# Nanobody variants against 40S ribosomal protein S12

The target is 40S ribosomal protein S12.

Target sequence: MADDEPVETEEQPQVPAEGGVMDLNSALKQALKKALIHDGVARGVREAVKALDRRQAHLCILAQDCDSAEYVRLVEALAQESGIKIVKVPDGKTLGEWVGLCKLDREGKPRKVVKCSCAVIKDWGEQSEAKNFLSEQLASS

Starting nanobody, numbered sequentially along the chain: QLQLVESGGGLVQAGGSMRLSCAASRNVNIMVMGWHRQAPGKQRELVAKIILPFETYADSVKGRFTISRDNTKNTVYLQMNSLKVEDTAVYYCAARLYSKRDDYWGQGTQVTVSS

This is the structural model for those sequences.
């Protein structure tokens, strides 16, 4: 089958489309930002597993570059048990940035990003178009 | 059917130590193993569990109890140090498989801590 990305494989969702076109990655970034403000994000596999086990999760995010098949199997089993959807993201550095595992420079750009293989939203925070978009997109899967 | 067999309980003086063990009857892929306890007149409560490799402890036992797991024998251990009278209870082993959502439970072993 020909590739679904006719231009190039590394298509990046670098431009947030909060005002224009909402896509999955833009919605995740915004939702995580809002949840972080309310201390509603479990960051890292250990915290995510605990949140899933305690039935505190609303959404699970898993980095595709996680190099531990054991952790992936565990997270997927726990999410399935609690009926929680998993959204995959391309890499853990991007997820780490989105969940605030980084320092910000004077221009507000992330630096010293710590890789994050898994995160869980425990509290969405304030209502948002991103939350609504995610709920609608994931209901069909 | 998976069966869990606890051992190691008994009588111990306050301040003492005790080690419980729990063995699964078959070598299956167990996702979670752990310990719960039920004191007289109380509801059963989580003591510790291990979702390999992550350990979780009840606040009342943190720093005193240690859970460990031997996956080669599907055995879980609870090392209990600095025991208190309040730790007196029947201790139950529990396990959950990757393929099933319900927990399997042992018959329980009595731990009695005397002052």
């Amino acid at each position: 089958m020909a590739d679904d990305e006719p231009v190039e494989t590394e298509e990046q969702p670098q431009v947030p489309a909060e005002g224009g076109v909402m896509d999955l990655n833009s919605a995740l970034k915004q939702a995580l930002k809002k949840a972080l403000i309310h201390d509603g994000v479990a960051r890292g596999v250990r915290e995510a597993v605990k949140a899933l086990d305690r039935r505190q999760a609303h959404l699970c995010i898993l980095a595709q570059d996680c190099d531990s098949a054991e952790y992936v199997r565990l997270v997927e089993a726990l999410a399935q048990e609690s009926g929680i959807k998993i959204v995959k993201v391309p890499d853990g550095k991007t997820l780490g940035e989105w969940v605030g595992l980084c320092k910000l420079d004077r221009e507000g750009k992330p630096r010293k990003v710590v890789k994050c293989s898994c995160a869980v939203i425990k509290d969405w925070g304030e209502q948002s178009e991103a939350k609504n978009f995610l709920s609608e997109q994931l209901a069909s899967s | 059917q998976l069966q869990l067999v606890e051992s190691g309980g008994g009588l111990v003086q306050a301040g003492g130590s005790m080690r419980l063990s729990c063995a699964a009857s078959r070598n299956v892929n167990i996702m979670v193993m752990g310990w719960h306890r039920q004191a007289p007149g109380k509801q059963r409560e989580l003591v510790a569990k291990i979702i390999l490799p992550f350990e979780t402890y009840a606040d009342s036992v943190k720093g005193r109890f240690t859970i460990s797991r031997d996956n080669t024998k599907n055995t879980v251990y609870l090392q209990m140090n600095s025991l208190k009278v309040e730790d007196t209870a029947v201790y139950y082993c529990a396990a959950r498989l990757y393929s099933k959502r319900d927990d399997y439970w042992g018959q329980g072993t009595q731990v009695t801590v005397s002052s």

All structures and effects on binding are computed predictions, with no laboratory measurement behind them.

## M31K

M31K alters CDR1 of the starting nanobody, whose contacts are unknown because it cannot be placed reliably on the target. The likely effect is that binding gets weaker, so the starting design remains the current lead. The variant's placement is also uncertain, leaving the loss unexplained.

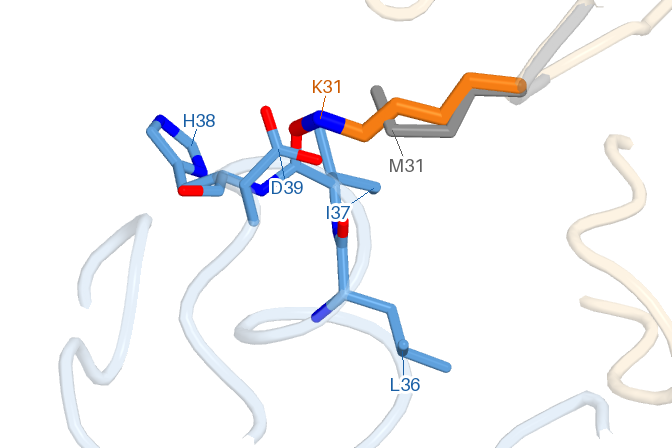
M31K near target L36, I37, H38 and D39, with the old binder overlaid on the new pose, the old side chain gray, the new one orange and target residues blue. In every panel, a dashed line is a polar contact in that particular model; the text counts only contacts that most of the models share.

## I51Y/F54W

I51Y/F54W enlarges two hydrophobic CDR2 residues with no assigned contacts. Grafting the pair onto the current lead loosens its predicted grip. No dependable binding mode emerges, and the two effects cannot be separated.

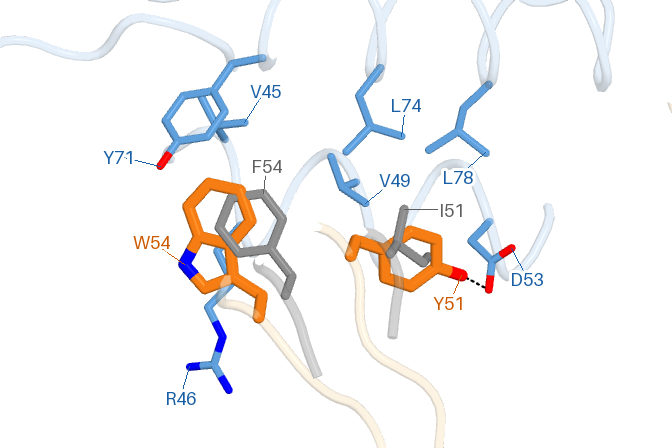
I51Y/F54W with target V45, R46, V49, D53, Y71, L74 and L78.

## P53G

Consider P53G, which replaces a CDR2 proline of unknown contacts and is predicted to worsen binding. Glycine may make the loop too flexible, but the complex is too uncertain to confirm this.

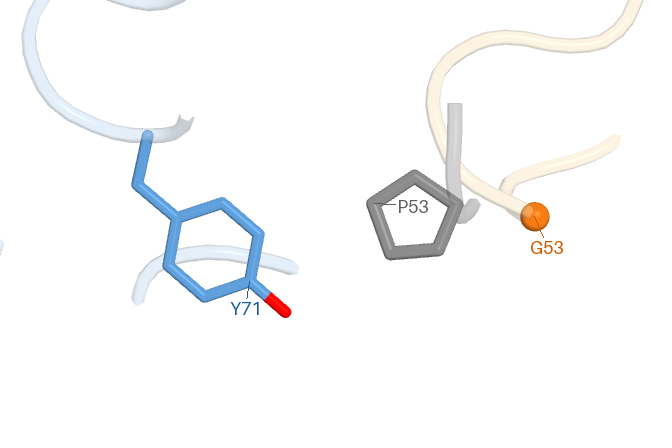
P53G beside target Y71.

## T56D

T56D makes a CDR2 threonine, also without assigned contacts, acidic. When it is introduced, predicted binding is greatly improved, and the variant becomes the current lead. The nanobody now adopts a defined pose, with D56 resting against target K50 and forming a salt bridge with target R54. These basic neighbours probably outweigh repulsion from the target's nearby D53.

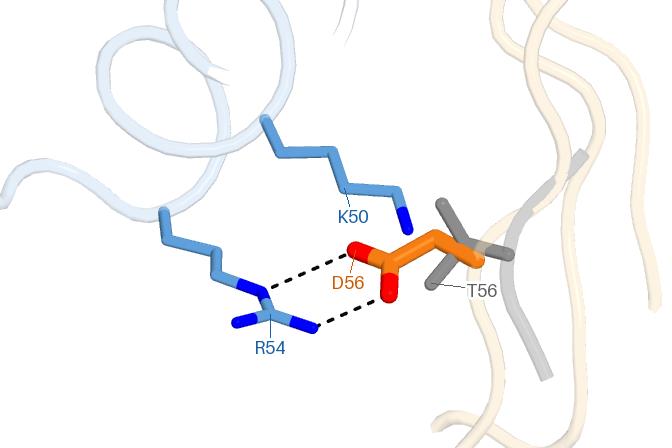
T56D with target K50 and R54.

## D56L/R101N

D56L/R101N replaces the aspartate that meets target K50 and R54, along with a CDR3 arginine that has no consistent partner. The likely effect is that binding gets much weaker. The pose becomes uncertain, plausibly because leucine cannot form the salt bridge, although R101N may contribute.

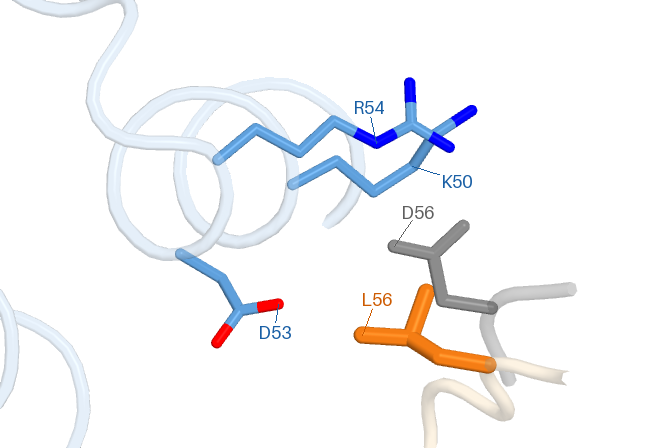
D56L with target K50, D53 and R54.

## D56T/R96K

Binder D56 pairs with target R54, while R96 in CDR3 forms salt bridges with target D53 and E81. Grafting D56T/R96K onto the current lead greatly loosens its modelled grip, and no reliable placement remains. Reversing T56D could account for this alone, so whether lysine can stand in for R96 is unresolved.

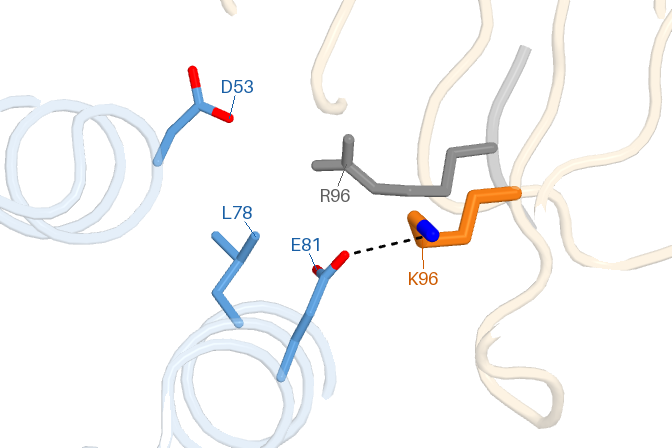
R96K with target D53, L78 and E81.

## I51F

Binder I51 lies against target V49, D53 and L74. Consider I51F, which is predicted to leave binding about the same and is not carried forward. F51 meets the same residues, and binder K49 gains close contact with target D53. This largely hydrophobic patch appears to accept a ring without rewarding the added bulk.

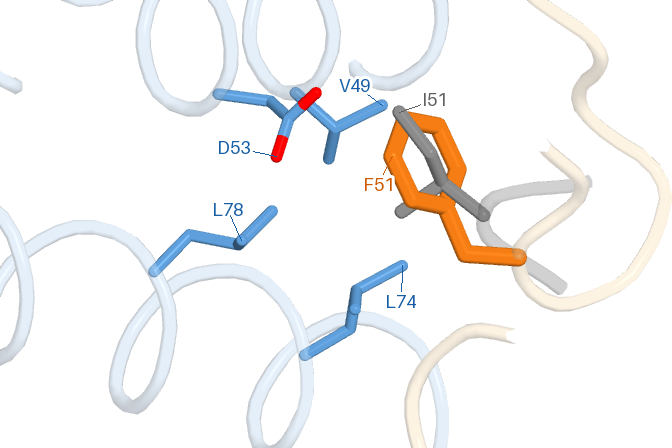
I51F with target V49, D53, L74 and L78.

## F54L

The ring of binder F54 sits among target V45, R46, V49, Y71 and L74. When F54L is introduced, predicted binding is greatly weakened. L54 reaches only target V49 and K50, and a new backbone hydrogen bond between binder P53 and target R46 does not compensate. Leucine probably lacks the size and flat surface needed to fill this site.

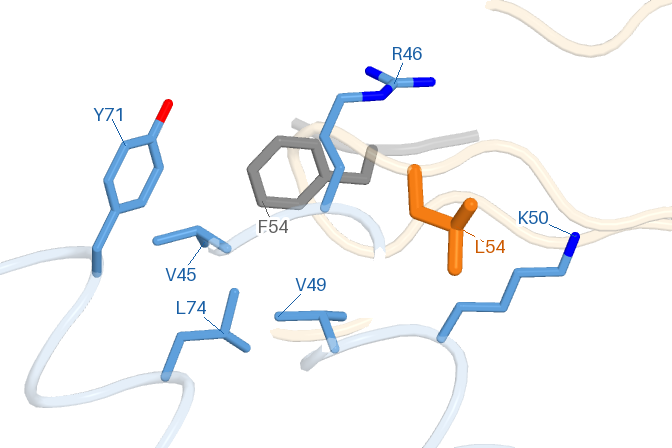
F54L with target V45, R46, V49, K50, Y71 and L74.

## Y98D

Y98 in CDR3 covers R73, L74 and A77 on a target helix. The likely effect of Y98D is that binding gets much weaker. The variant has no well-defined pose, suggesting that any attraction to target R73 cannot replace the ring's packing.

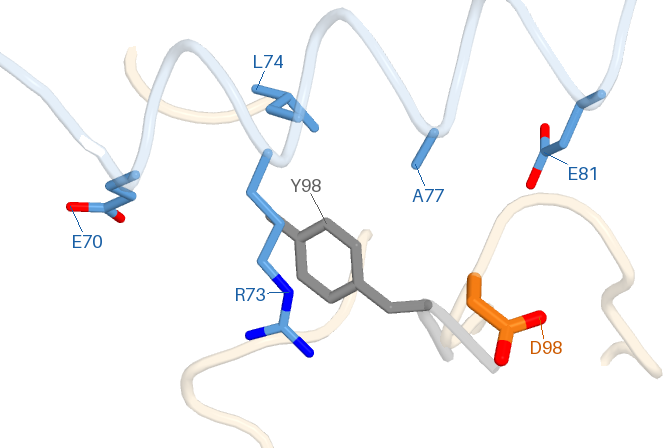
Y98D overlaid on the earlier design's pose, with target E70, R73, L74, A77 and E81.

## K49Y

K49 in CDR2 forms a salt bridge with target D53. Grafting K49Y onto the current lead sharply loosens its predicted grip. The nanobody no longer docks reliably, probably because neutral, bulky tyrosine cannot maintain the charge pair.

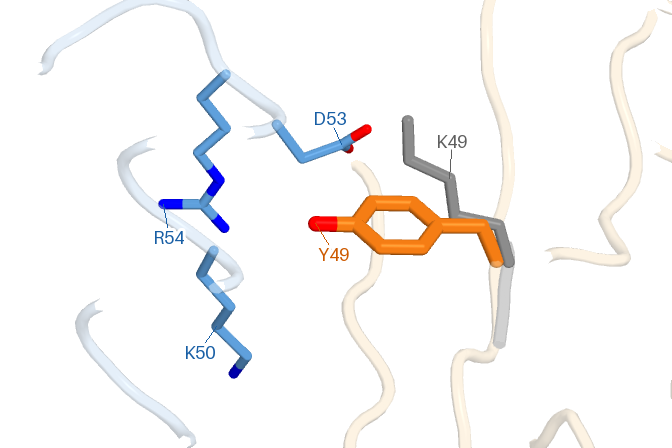
K49Y overlaid on the earlier design's pose, with target K50, D53 and R54.

## N29D/E55P

N29 in CDR1 grazes target R73, and E55 in CDR2 makes a backbone hydrogen bond with target K50. Consider N29D/E55P, which is predicted to improve binding and joins T56D in the current lead. D29 forms a salt bridge with target R73, while P55 loses the hydrogen bond and only brushes target R46 and K50. The gain may come from the new charge pair, a stiffer CDR2 or both.

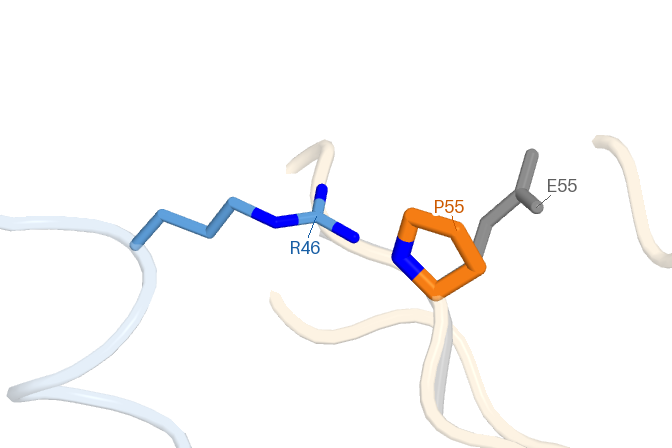
E55P beside target R46.

## P53R/F54Q

Binder P53 has marginal contact with target Y71, while F54 nestles against target V45, R46, V49 and Y71. When P53R/F54Q is introduced, predicted binding is greatly weakened and the pose becomes unreliable. Loss of the ring is a plausible cause, in line with F54L, but the added arginine may also be unfavorable.

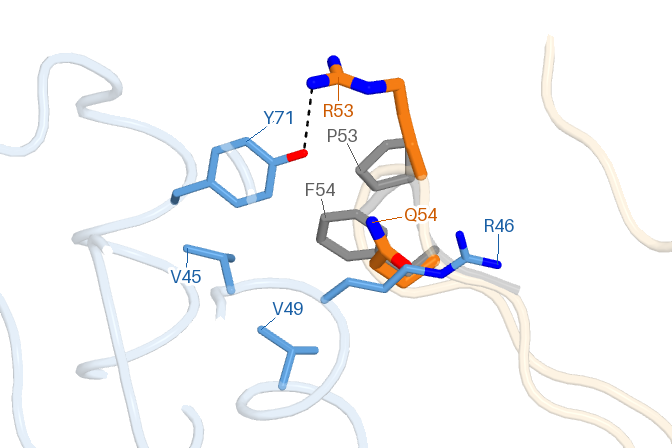
P53R/F54Q with target V45, R46, V49 and Y71.

## D29I/L52D

Binder D29 pairs with target R73, and L52 in CDR2 lightly contacts target E70 and L74. The likely effect of D29I/L52D is that binding gets weaker. I29 merely skims target R73, as D52 does target L74. Either the lost salt bridge or an acid placed near acidic E70 and nonpolar L74 could be responsible.

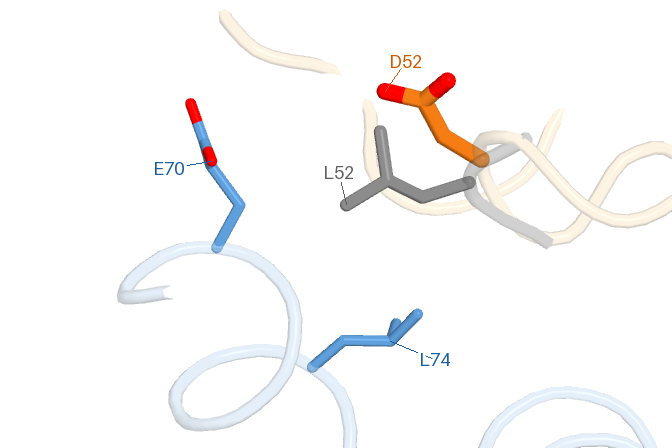
L52D with target E70 and L74.

## D56G

D56G removes the binder side chain that engages target K50 and R54. Grafting it onto the current lead loosens the modelled grip. G56 makes no lasting contact, and although binder L52 now lies against target Y71, this apparently does not repay the lost salt bridge and packing.

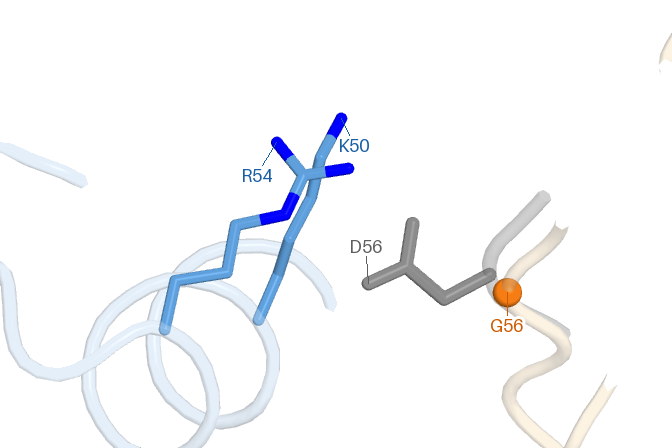
D56G with target K50 and R54.

## D56T

Consider D56T, which restores the starting threonine in place of that same partner of target K50 and R54, and is predicted to worsen binding. T56 holds no consistent contact, and binder R96 loses its salt bridge with target D53. Together with D56G, this suggests that the position needs a negative charge, with polarity alone insufficient.

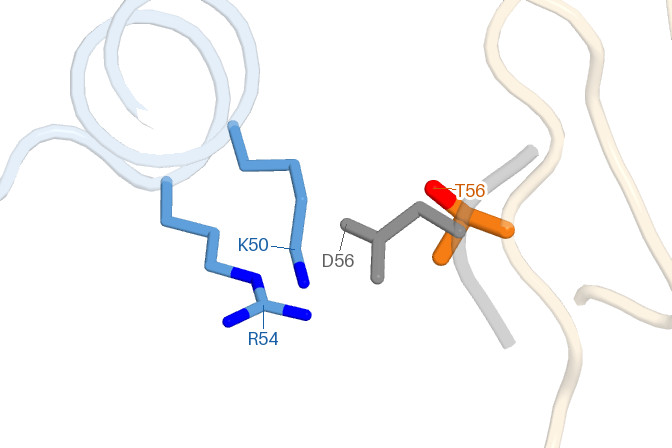
D56T with target K50 and R54.

## P53E

Binder P53 only just reaches target Y71. When P53E is introduced, predicted binding is improved, and the variant becomes the current lead. E53 lies against target Y71 and hydrogen-bonds to it, and binder L52 also settles against that ring. Glutamate probably helps by offering reach and a side-chain hydrogen-bond acceptor, which proline and glycine both lack.

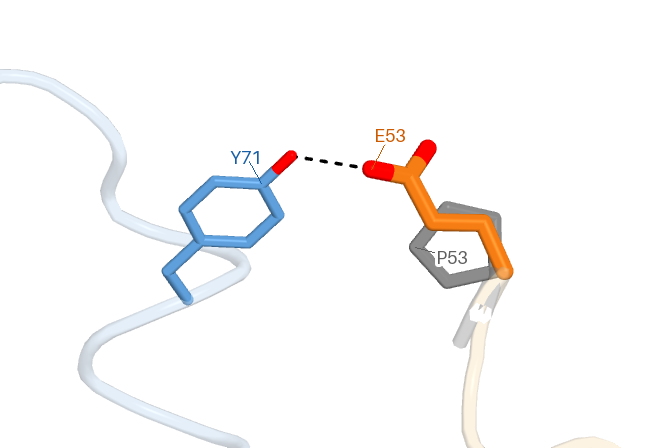
P53E beside target Y71.

## K100Q

K100 in CDR3 has no persistent contact with the target. The likely effect of K100Q is that binding gets neither stronger nor weaker, and the substitution is not kept. Q100 only grazes target E81, consistent with a peripheral position.

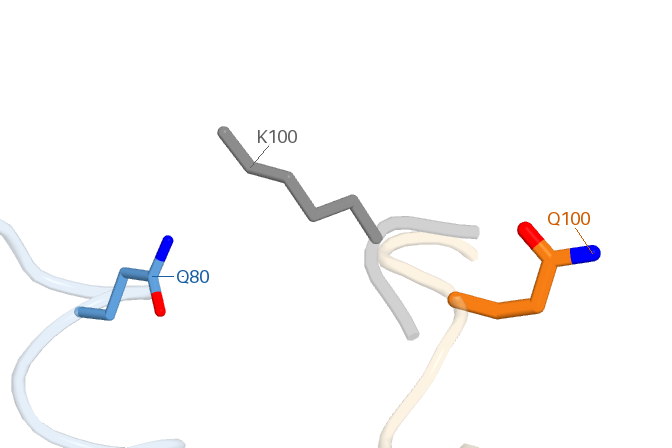
K100Q beside target Q80.

## K49H

Binder K49 rests against target D53 and forms a salt bridge with it. Grafting K49H onto the current lead greatly loosens its predicted grip and leaves its placement uncertain. Histidine is shorter and mostly uncharged at neutral pH, so, like tyrosine, it probably cannot sustain the charge pair.

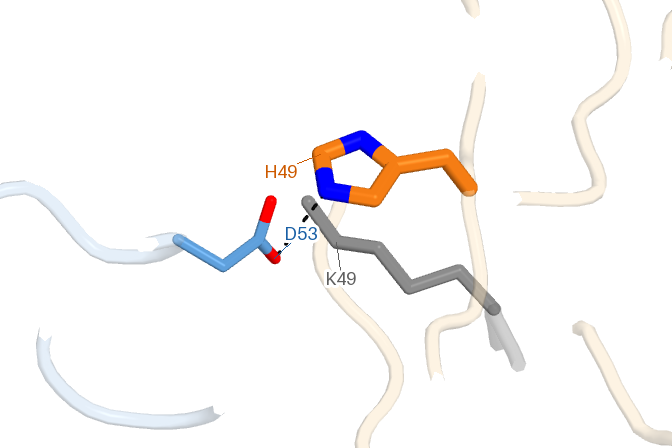
K49H beside target D53.

## Final design and target preferences

The best design overall carries N29D/P53E/E55P/T56D. It is predicted to bind far better than the starting nanobody, through a confidently modelled interface.

Final sequence: QLQLVESGGGLVQAGGSMRLSCAASRNVDIMVMGWHRQAPGKQRELVAKIILEFPDYADSVKGRFTISRDNTKNTVYLQMNSLKVEDTAVYYCAARLYSKRDDYWGQGTQVTVSS

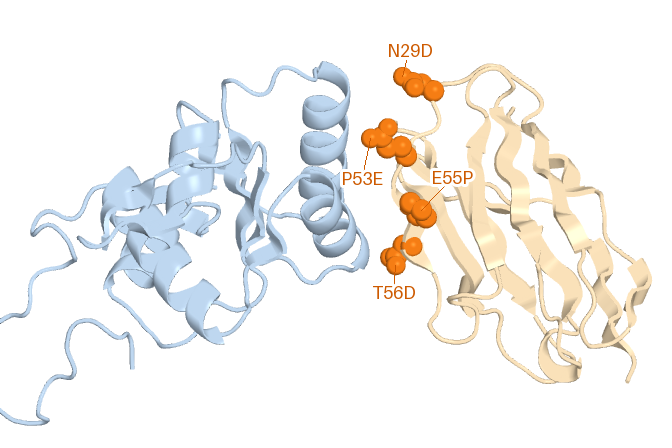
The final complex, with the target pale blue, the binder pale orange and side chains that differ from the start as orange spheres.

The predictions favor a binder that covers the hydrophobic centre of this helical site. Binder F54 fills the space among target V45, R46, V49, Y71 and L74, and binder Y98 covers target R73, L74 and A77. Both positions appear to need an aromatic ring. Binder position 51 accepts isoleucine or phenylalanine, while binder M31 and L52 add nonpolar packing around target L74.

Around this centre, the predictions favor complementary charges and hydrogen bonds. Binder K49 pairs with target D53, and binder R96 with target D53 and E81. Acidic side chains suit binder position 56, facing target K50 and R54, and position 53, facing target Y71. Aspartate at binder position 29, opposite target R73, also looks useful, although it is never varied alone.

The changes to avoid, as modelled, are removing the rings at binder positions 54 and 98, neutralizing 49 or 56, and placing lysine at 31 or glycine at 53. Those last two cautions rest on designs whose poses are uncertain.